A nanobody against a cyanobacterial HigB toxin

The binder covers a patch of β-sheet on a HigB family toxin from Cyanophyceae, together with a short adjoining helix and the C-terminal tail. The toxin belongs to a type II toxin-antitoxin system, and the binder is a 117-residue nanobody. All structures and outcomes here are computer predictions, not measurements.

Target sequence: MHLISVGKLIKAAAQYPNTVEIVKNFAKKVENSNWRNLIDVQADYPSAEAVGRFTVFNIKGNRYRLILAIDYESQVASFKYFLNHADYSKDEWKNDPHY

Starting binder: DVQLVESGGGVVQPGGSLRLSCVASGYTSSIYILGWYRQAPGKEREKVAHIVVDGHIRYADSAKGRFTISRDESKNTVYLQMNSLRPEDTAAYYCRATIFPPYVYYWGQGTLVTVSS

Residues are numbered sequentially along each chain, not by an antibody scheme. Each step alters the working design, the best so far, and is compared with it. Substitutions are always in the binder.

1. Asp54→Asn, Arg96→Ala, Phe100→Met and Tyr103→His enter the starting design. Asp54 in CDR2 hydrogen-bonds to target His2. In CDR3, Arg96 forms a salt bridge with target Glu73, Phe100 rests on target Ala69, Ser78, Lys80 and His98, and Tyr103 meets target Ile70 and Asp71. With these in place, the binder appears to underperform the start badly. No reliable pose emerges; losing the salt bridge while trimming two aromatic side chains may remove too much support.

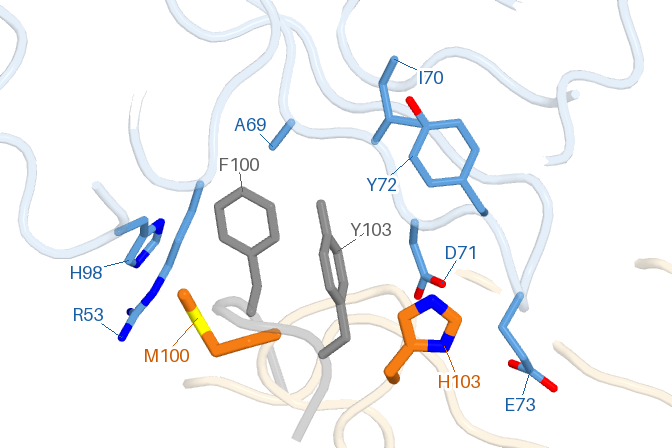
Phe100→Met and Tyr103→His on the earlier pose near target Ala69, Asp71 and His98, with old side chains gray, new ones orange and target residues blue. Here and below, any dashes link polar atoms that lie close in one sampled model; the discussion ignores those that don't recur across predictions.

2. Val52→Lys changes a CDR2 residue lying against target His2 and Ile4, and Arg96→Gly changes the partner of target Glu73 and Ser74. In this variant, predicted recognition is much poorer. Its placement is uncertain, but lysine plausibly brings charge to a nonpolar contact, and glycine cannot form a salt bridge.

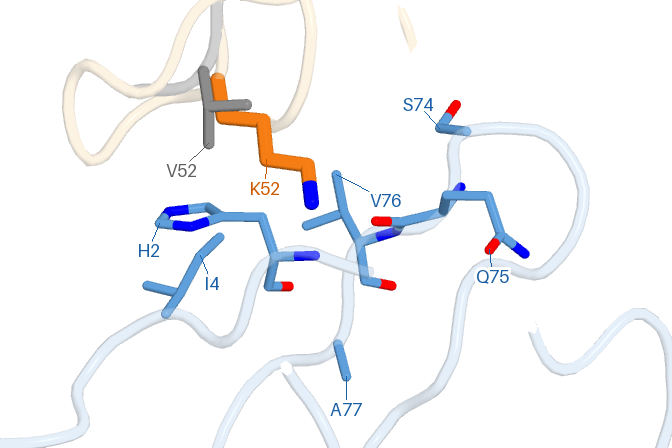
Val52→Lys on the earlier pose beside target His2, Ile4 and Val76.

3. Tyr32→Leu replaces a CDR1 residue that hydrogen-bonds to target Asp71 and touches Val76, while Phe100→Tyr adds a hydroxyl to the ring on the target's sheet. Together they are predicted to benefit binding, and this becomes the working design. Leu32 meets target Ile4, and Tyr100 keeps the old ring's partners. Binder Pro102 gains contact with target His98, and Tyr103 with target Ala69. Closer nonpolar packing may explain the gain, though neither substitution is tested alone.

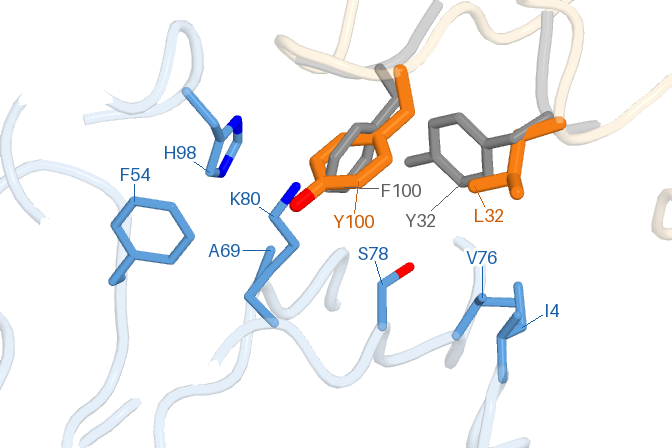
Phe100→Tyr and Tyr32→Leu among target Ile4, Ala69, Val76, Ser78, Lys80 and His98.

4. Ile33→Ala, Asp54→Gly, Tyr100→Asp and Pro102→Thr alter contacts with target Val76, His2, the sheet around Ala69, and Arg53 and His98, respectively. With all four, the modelled binder falls far behind the working design. It has no dependable pose, perhaps because packing is thinned in all three CDRs at once.

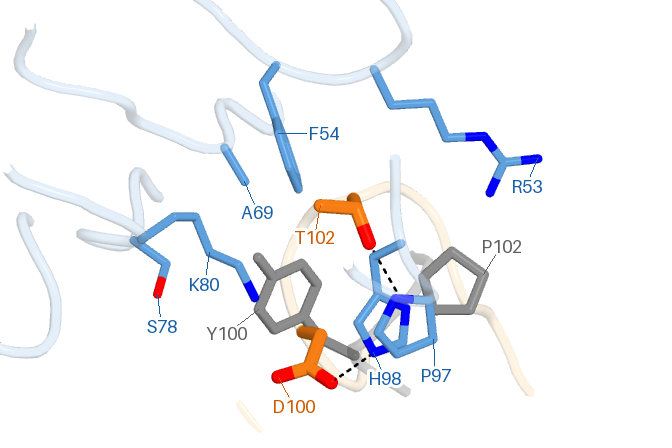
Tyr100→Asp and Pro102→Thr near target Arg53, Ala69, Lys80 and His98.

5. Arg58→Ser, Arg96→Asn, Thr98→Tyr and Tyr100→His come next. Arg58 in CDR2 leans on target Gln75, Arg96 pairs with target Glu73, Thr98 grazes target Asp71, and Tyr100 lies on the sheet. Computed recognition is much poorer, and the complex is poorly defined. Neutral asparagine cannot keep the salt bridge, which is one likely cost among several.

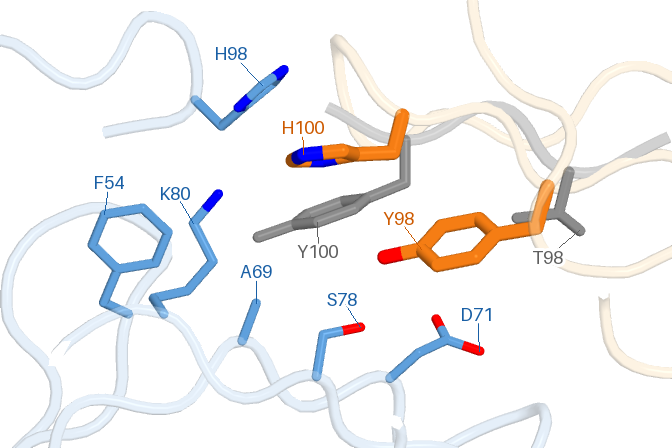
Tyr100→His and Thr98→Tyr near target Ala69, Asp71, Ser78 and His98.

6. His56→Tyr and Arg58→Lys change CDR2 contacts with target His2 and Gln75. Pro102→Arg replaces a residue touching target Arg53 and His98, and Tyr103→Phe one that hydrogen-bonds to target Ser78 and the Ala69 backbone. The set is predicted to be beneficial and is carried forward. Tyr56 stays on target His2, while Lys58 only brushes Gln75. Phe103 packs against target Ala69, Ile70, Asp71 and His98. Arg102 hydrogen-bonds to the target's Pro97 backbone and, through its own backbone, to His98. This hold on the tail may outweigh both the nearby like charge of target Arg53 and Tyr100's lost contact with target Ser78.

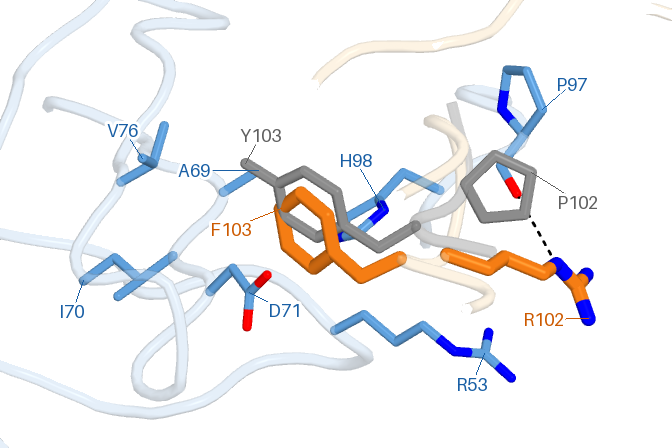
Tyr103→Phe and Pro102→Arg among target Arg53, Ala69, Asp71, Pro97 and His98.

7. Ile33→Leu, Val52→Gly, Asp54→Ser and Tyr105→Met alter contacts with target Val76, Ile4, His2 and Asp71, respectively. With them in place, the binder appears to lag far behind the working design. No convincing pose results; the smaller CDR2 residues may leave the target's N-terminal strand poorly covered.

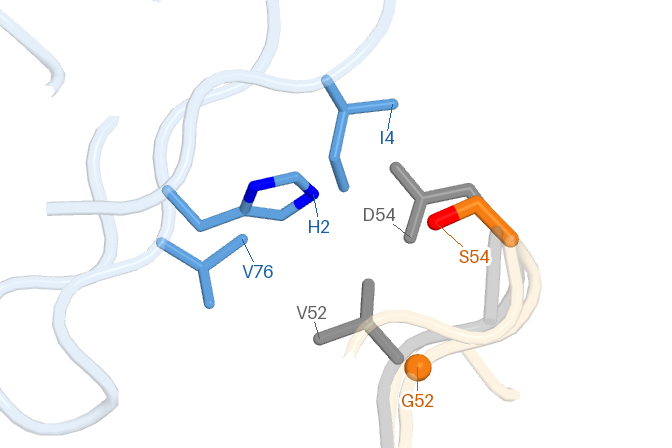
Asp54→Ser and Val52→Gly on the earlier pose beside target His2, Ile4 and Val76.

8. Tyr100→Gln, Val104→Pro and Tyr105→Arg all fall in CDR3. Tyr100 touches target Ala69, Lys80 and His98, Val104 has no steady partner, and Tyr105 hydrogen-bonds to target Asp71. Predicted recognition is better, and the variant becomes the working design. Arg105 forms salt bridges with both target Asp71 and Glu73, and binder Val52 gains target Val76. Gln100 only skims the sheet, and Pro104 has no lasting contact. Charge pairing is the likeliest benefit, although proline could also stiffen the loop.

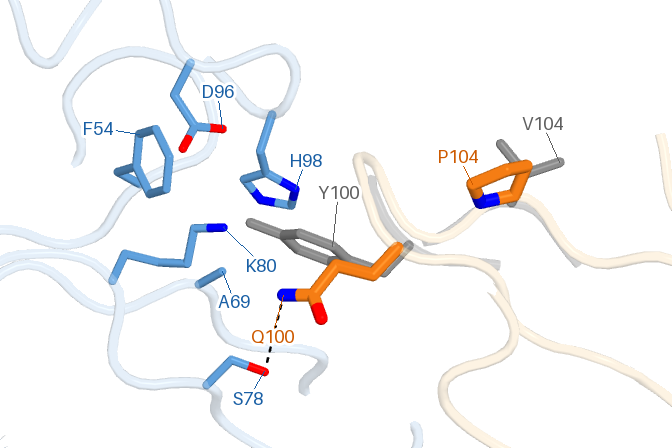
Tyr100→Gln and Val104→Pro with target Ala69, Ser78, Lys80 and His98.

9. Ile33→Leu changes the contact with target Val76, Asp54→Tyr and Tyr56→Ser change two partners of target His2, and Pro101→His replaces a ring resting on target Pro97 and His98. The combination is predicted to be strongly detrimental. With no trustworthy pose, the cause stays open, though both ends of the interface are disturbed.

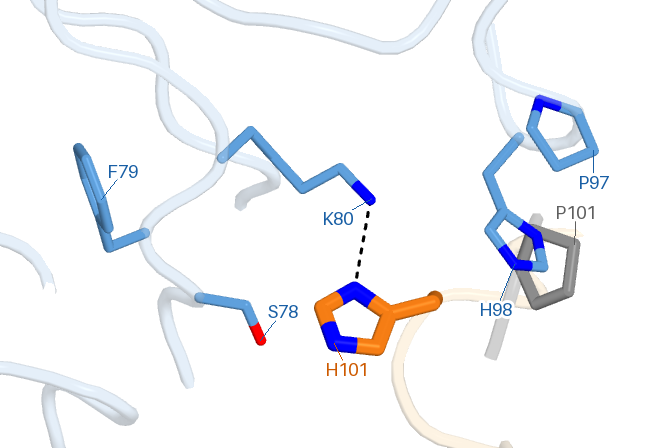
Pro101→His near target Lys80, Pro97 and His98.

10. Val53→Ile and Gln100→Phe change residues that graze target Ile4 and the sheet, while Arg102→Pro replaces the one hydrogen-bonded to the target's tail. With these, the binder appears to underperform by a wide margin. Ile53 still grazes target Ile4, and Phe100 meets target His98. Pro102 retains only target Arg53, binder Pro101 loses target Pro97, and Phe103 loses target His98. Proline cannot donate hydrogen bonds, which probably loosens the hold on the tail.

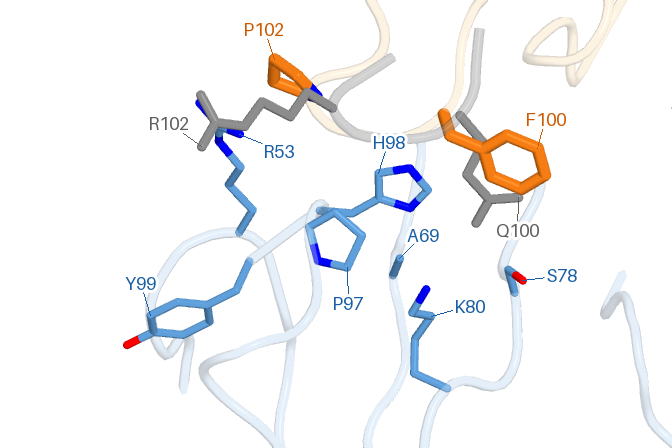
Arg102→Pro and Gln100→Phe near target Arg53, Pro97 and His98.

11. Ile33→Ala shortens the side chain on target Val76, and Pro101→Thr and Arg102→Lys change both residues meeting target Pro97 and His98. Modelled recognition is much poorer, with no settled pose. Lysine preserves the charge, so shape, loop rigidity or hydrogen-bond geometry may be what is missing.

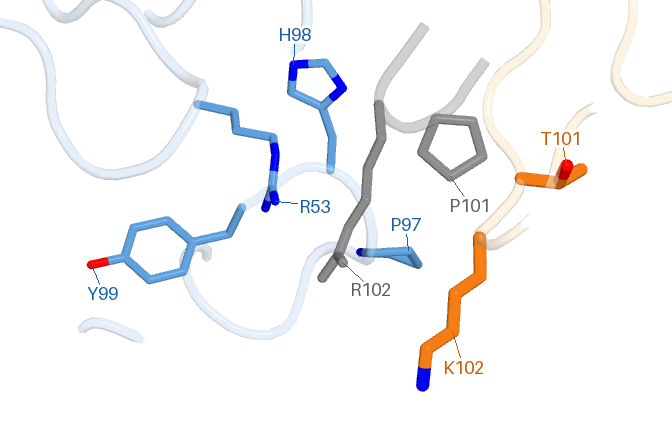
Arg102→Lys and Pro101→Thr on the earlier pose beside target Arg53, Pro97 and His98.

12. Arg96→Lys and Arg105→Gln alter the salt bridges to target Glu73 and Asp71, and Phe103→Ala removes the ring against target Ala69, Ile70, Asp71 and His98. They are predicted to harm binding severely. The pose shifts: Lys96 still pairs with target Glu73, but Gln105 has no steady partner, Ala103 meets target Arg53, and binder Pro101 leaves the tail. New contacts from binder Ile33, Tyr37 and Gln100 apparently cannot replace the ring and the lost charge.

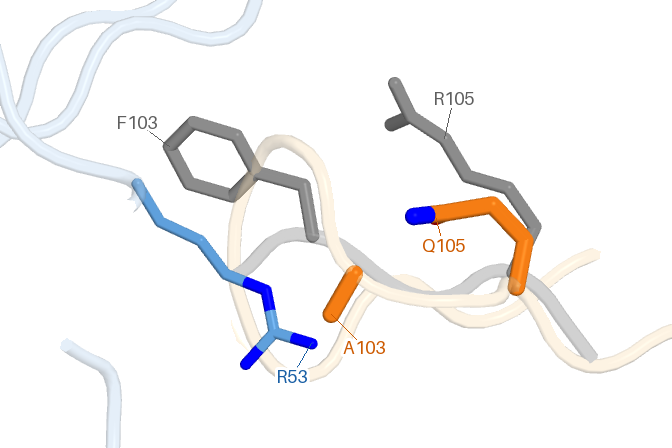
Phe103→Ala and Arg105→Gln with target Arg53, the old binder laid onto the new pose.

13. Tyr56→Ile changes a contact with target His2, Arg102→Lys one with the tail, Phe103→Trp the ring near target Ala69, and Arg105→Phe the partner of target Asp71 and Glu73. The modelled binder does far worse than the working design and cannot be placed reliably. Phenylalanine cannot pair with the acids, and tryptophan may crowd its site.

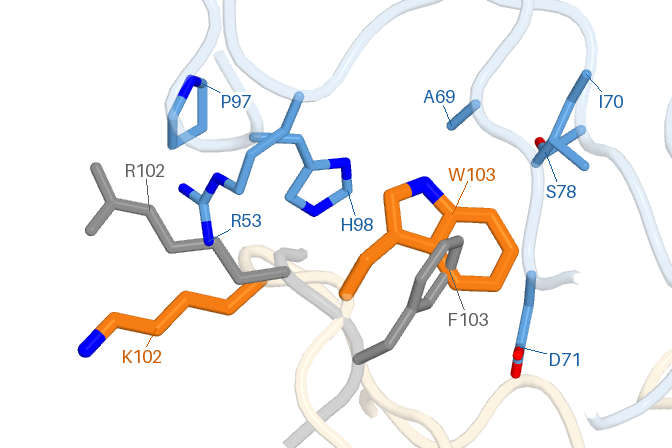
Arg102→Lys and Phe103→Trp near target Arg53, Ala69, Asp71 and His98.

14. Ile33→Gln, Tyr56→Trp and Pro101→Arg replace residues lying on target Val76, His2 and the tail, respectively. Recognition is predicted to be much poorer. Trp56 stays on target His2, but Gln33 trades target Val76 for a hydrogen bond to Ser74. Arg101 keeps target Pro97 without His98, and binder Leu32 loses target Ile4. The new polar contact seems a poor exchange for the lost packing.

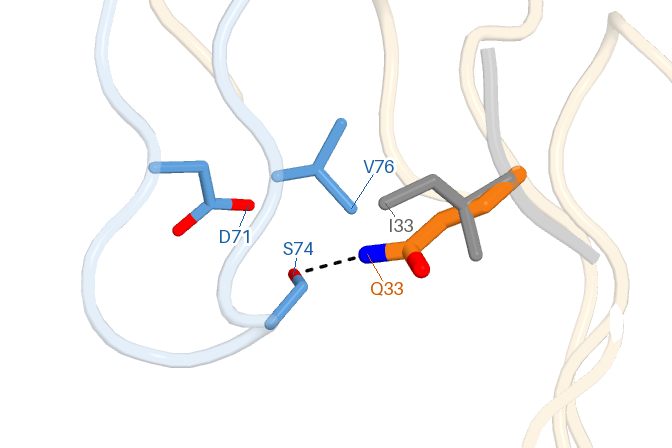
Ile33→Gln beside target Asp71, Ser74 and Val76.

15. Leu32→Asn and Val52→Leu change two residues that share target Ile4, with Val52 also touching target His2 and Val76. The pair is predicted to be highly detrimental, and no firm pose is found. Asparagine may be too polar for this patch, or leucine too long to replace valine.

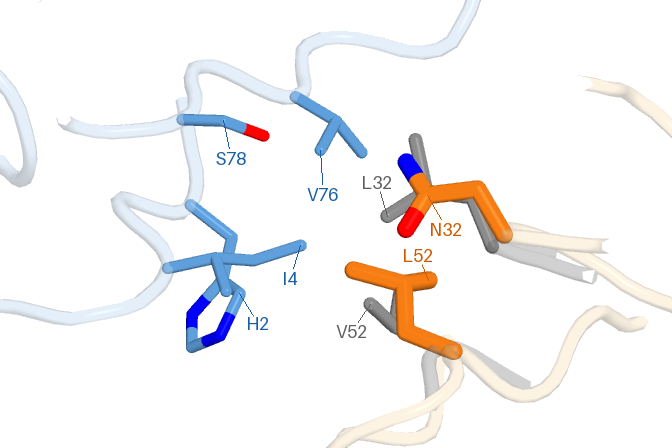
Val52→Leu and Leu32→Asn near target His2, Ile4 and Val76.

16. Val52→Glu and Tyr56→Phe alter the cover over target His2, Arg96→Asn the partner of target Glu73, and Phe103→His the ring near target Ala69. With these in place, the binder appears much weaker than the working design. The pose is unresolved; an acid beside target Ile4 and a missing salt bridge are both plausible causes.

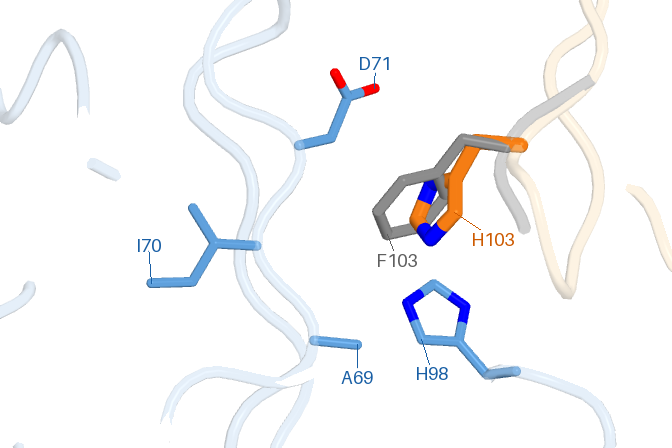
Phe103→His on the earlier pose beside target Ala69, Ile70, Asp71 and His98.

17. Phe103→Tyr adds a hydroxyl to the ring on target Ala69, Ile70, Asp71 and His98, and Arg105→Lys changes the residue spanning target Asp71 and Glu73. Computed recognition is far poorer. Tyr103 keeps only target His98, and Lys105 only target Asp71. Binder Val52 also loses target Val76, and Arg102 its hydrogen bond to target Pro97. Arginine's broad tip probably spans two acids better than lysine's does. Tyr103 served in earlier working designs, so any cost from it likely depends on its neighbors.

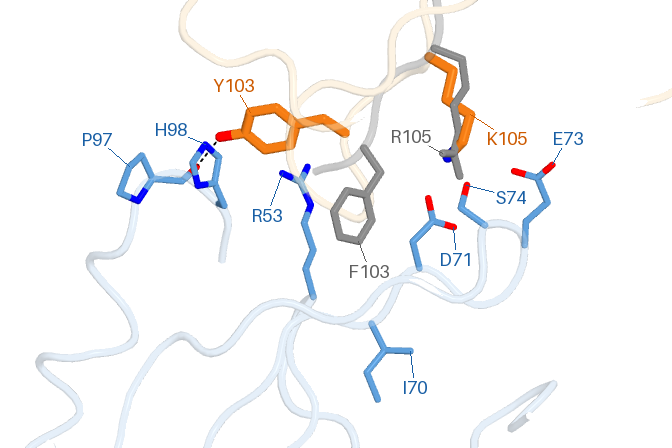
Phe103→Tyr and Arg105→Lys near target Asp71, Glu73 and His98.

18. Leu32→Phe enlarges the residue on target Ile4, Phe103→Tyr alters the ring near target Ala69, and Arg105→Asn alters the partner of the two target acids. The set is predicted to impair binding greatly. In a shifted pose, Phe32 reaches target Ile4, Val76 and Ser78, while Tyr103 hydrogen-bonds to target Arg53 and Pro97. Asn105 merely brushes target Glu73, and binder Pro101 moves from the tail to target Ala69. The added contacts seem not to repay the lost salt bridges.

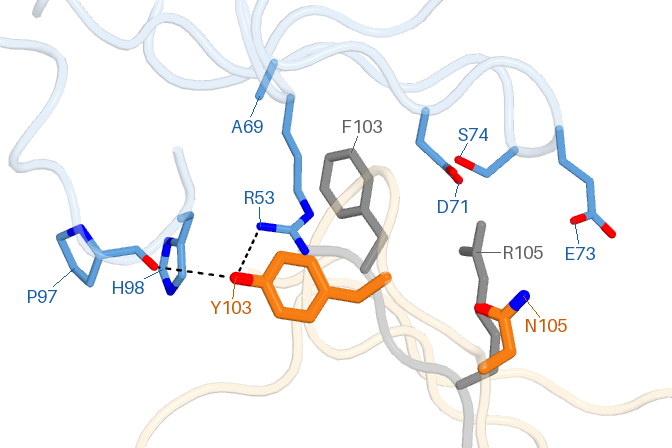
Phe103→Tyr and Arg105→Asn among target Arg53, Asp71, Glu73 and Pro97.

19. Tyr56→Arg replaces the ring on target His2, Lys58→Leu a residue now without a steady partner, Gln100→Val one skimming the sheet, and Arg105→Gln the link to target Asp71 and Glu73. The modelled binder falls well short of the working design and has no credible pose. Removing the charge at 105 is again a suspect, though it is not isolated.

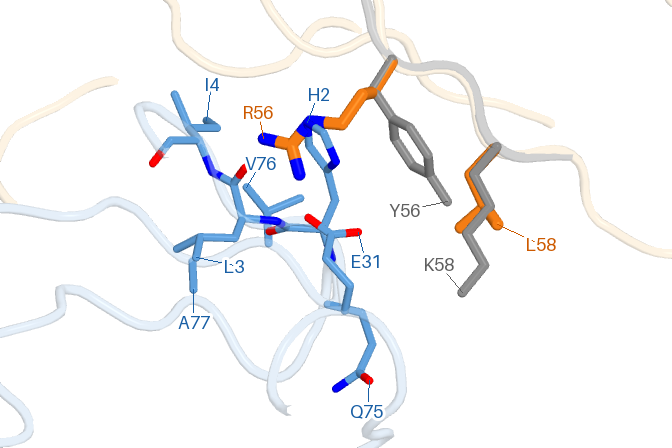
Tyr56→Arg and Lys58→Leu on the earlier pose near target His2, Ile4 and Gln75.

The best design overall comes from step 8 and is predicted to bind far better than the start, with a confidently modelled interface. It differs from the start at Leu32, Tyr56, Lys58, Gln100, Arg102, Phe103, Pro104 and Arg105.

Final binder: DVQLVESGGGVVQPGGSLRLSCVASGYTSSILILGWYRQAPGKEREKVAHIVVDGYIKYADSAKGRFTISRDESKNTVYLQMNSLRPEDTAAYYCRATIQPRFPRYWGQGTLVTVSS

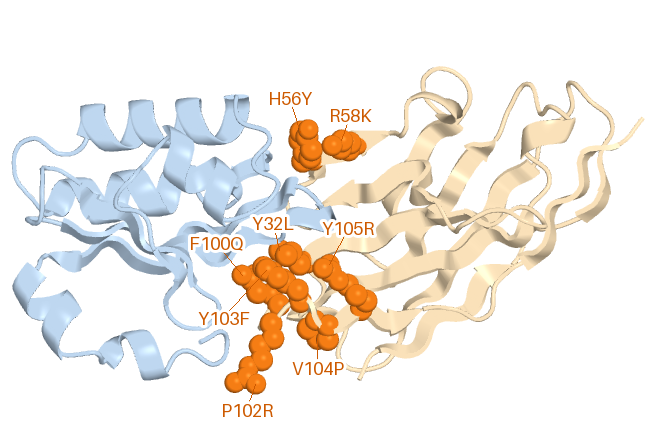
The whole final complex, with the target pale blue, the binder pale orange and side chains that differ from the start as orange spheres.

The predictions favor a binder that holds three areas of this target, although substitutions always come in groups and individual roles remain inferred. The acidic pair, target Asp71 and Glu73, suits positive side chains: binder Arg96 pairs with Glu73, and Arg105 reaches both. The patch of target His2, Ile4 and Val76 suits aliphatic residues at binder positions 32, 33 and 52, with Asp54 hydrogen-bonding to the histidine and Tyr56 resting on it. Binder His50 adds a neighboring contact with target Ser74. The tail, target Pro97 and His98, suits the packing of binder Pro101 and the hydrogen bonds of Arg102, while Phe103 links it to the strand at target Ala69 to Asp71.

Binder positions 58, 100 and 104 make little direct contact in the final model. The predictions argue against neutralizing 96 or 105, putting polar or very small residues on the nonpolar patch, and reshaping 101 to 103. Even swaps that look conservative, such as lysine for arginine, deserve caution.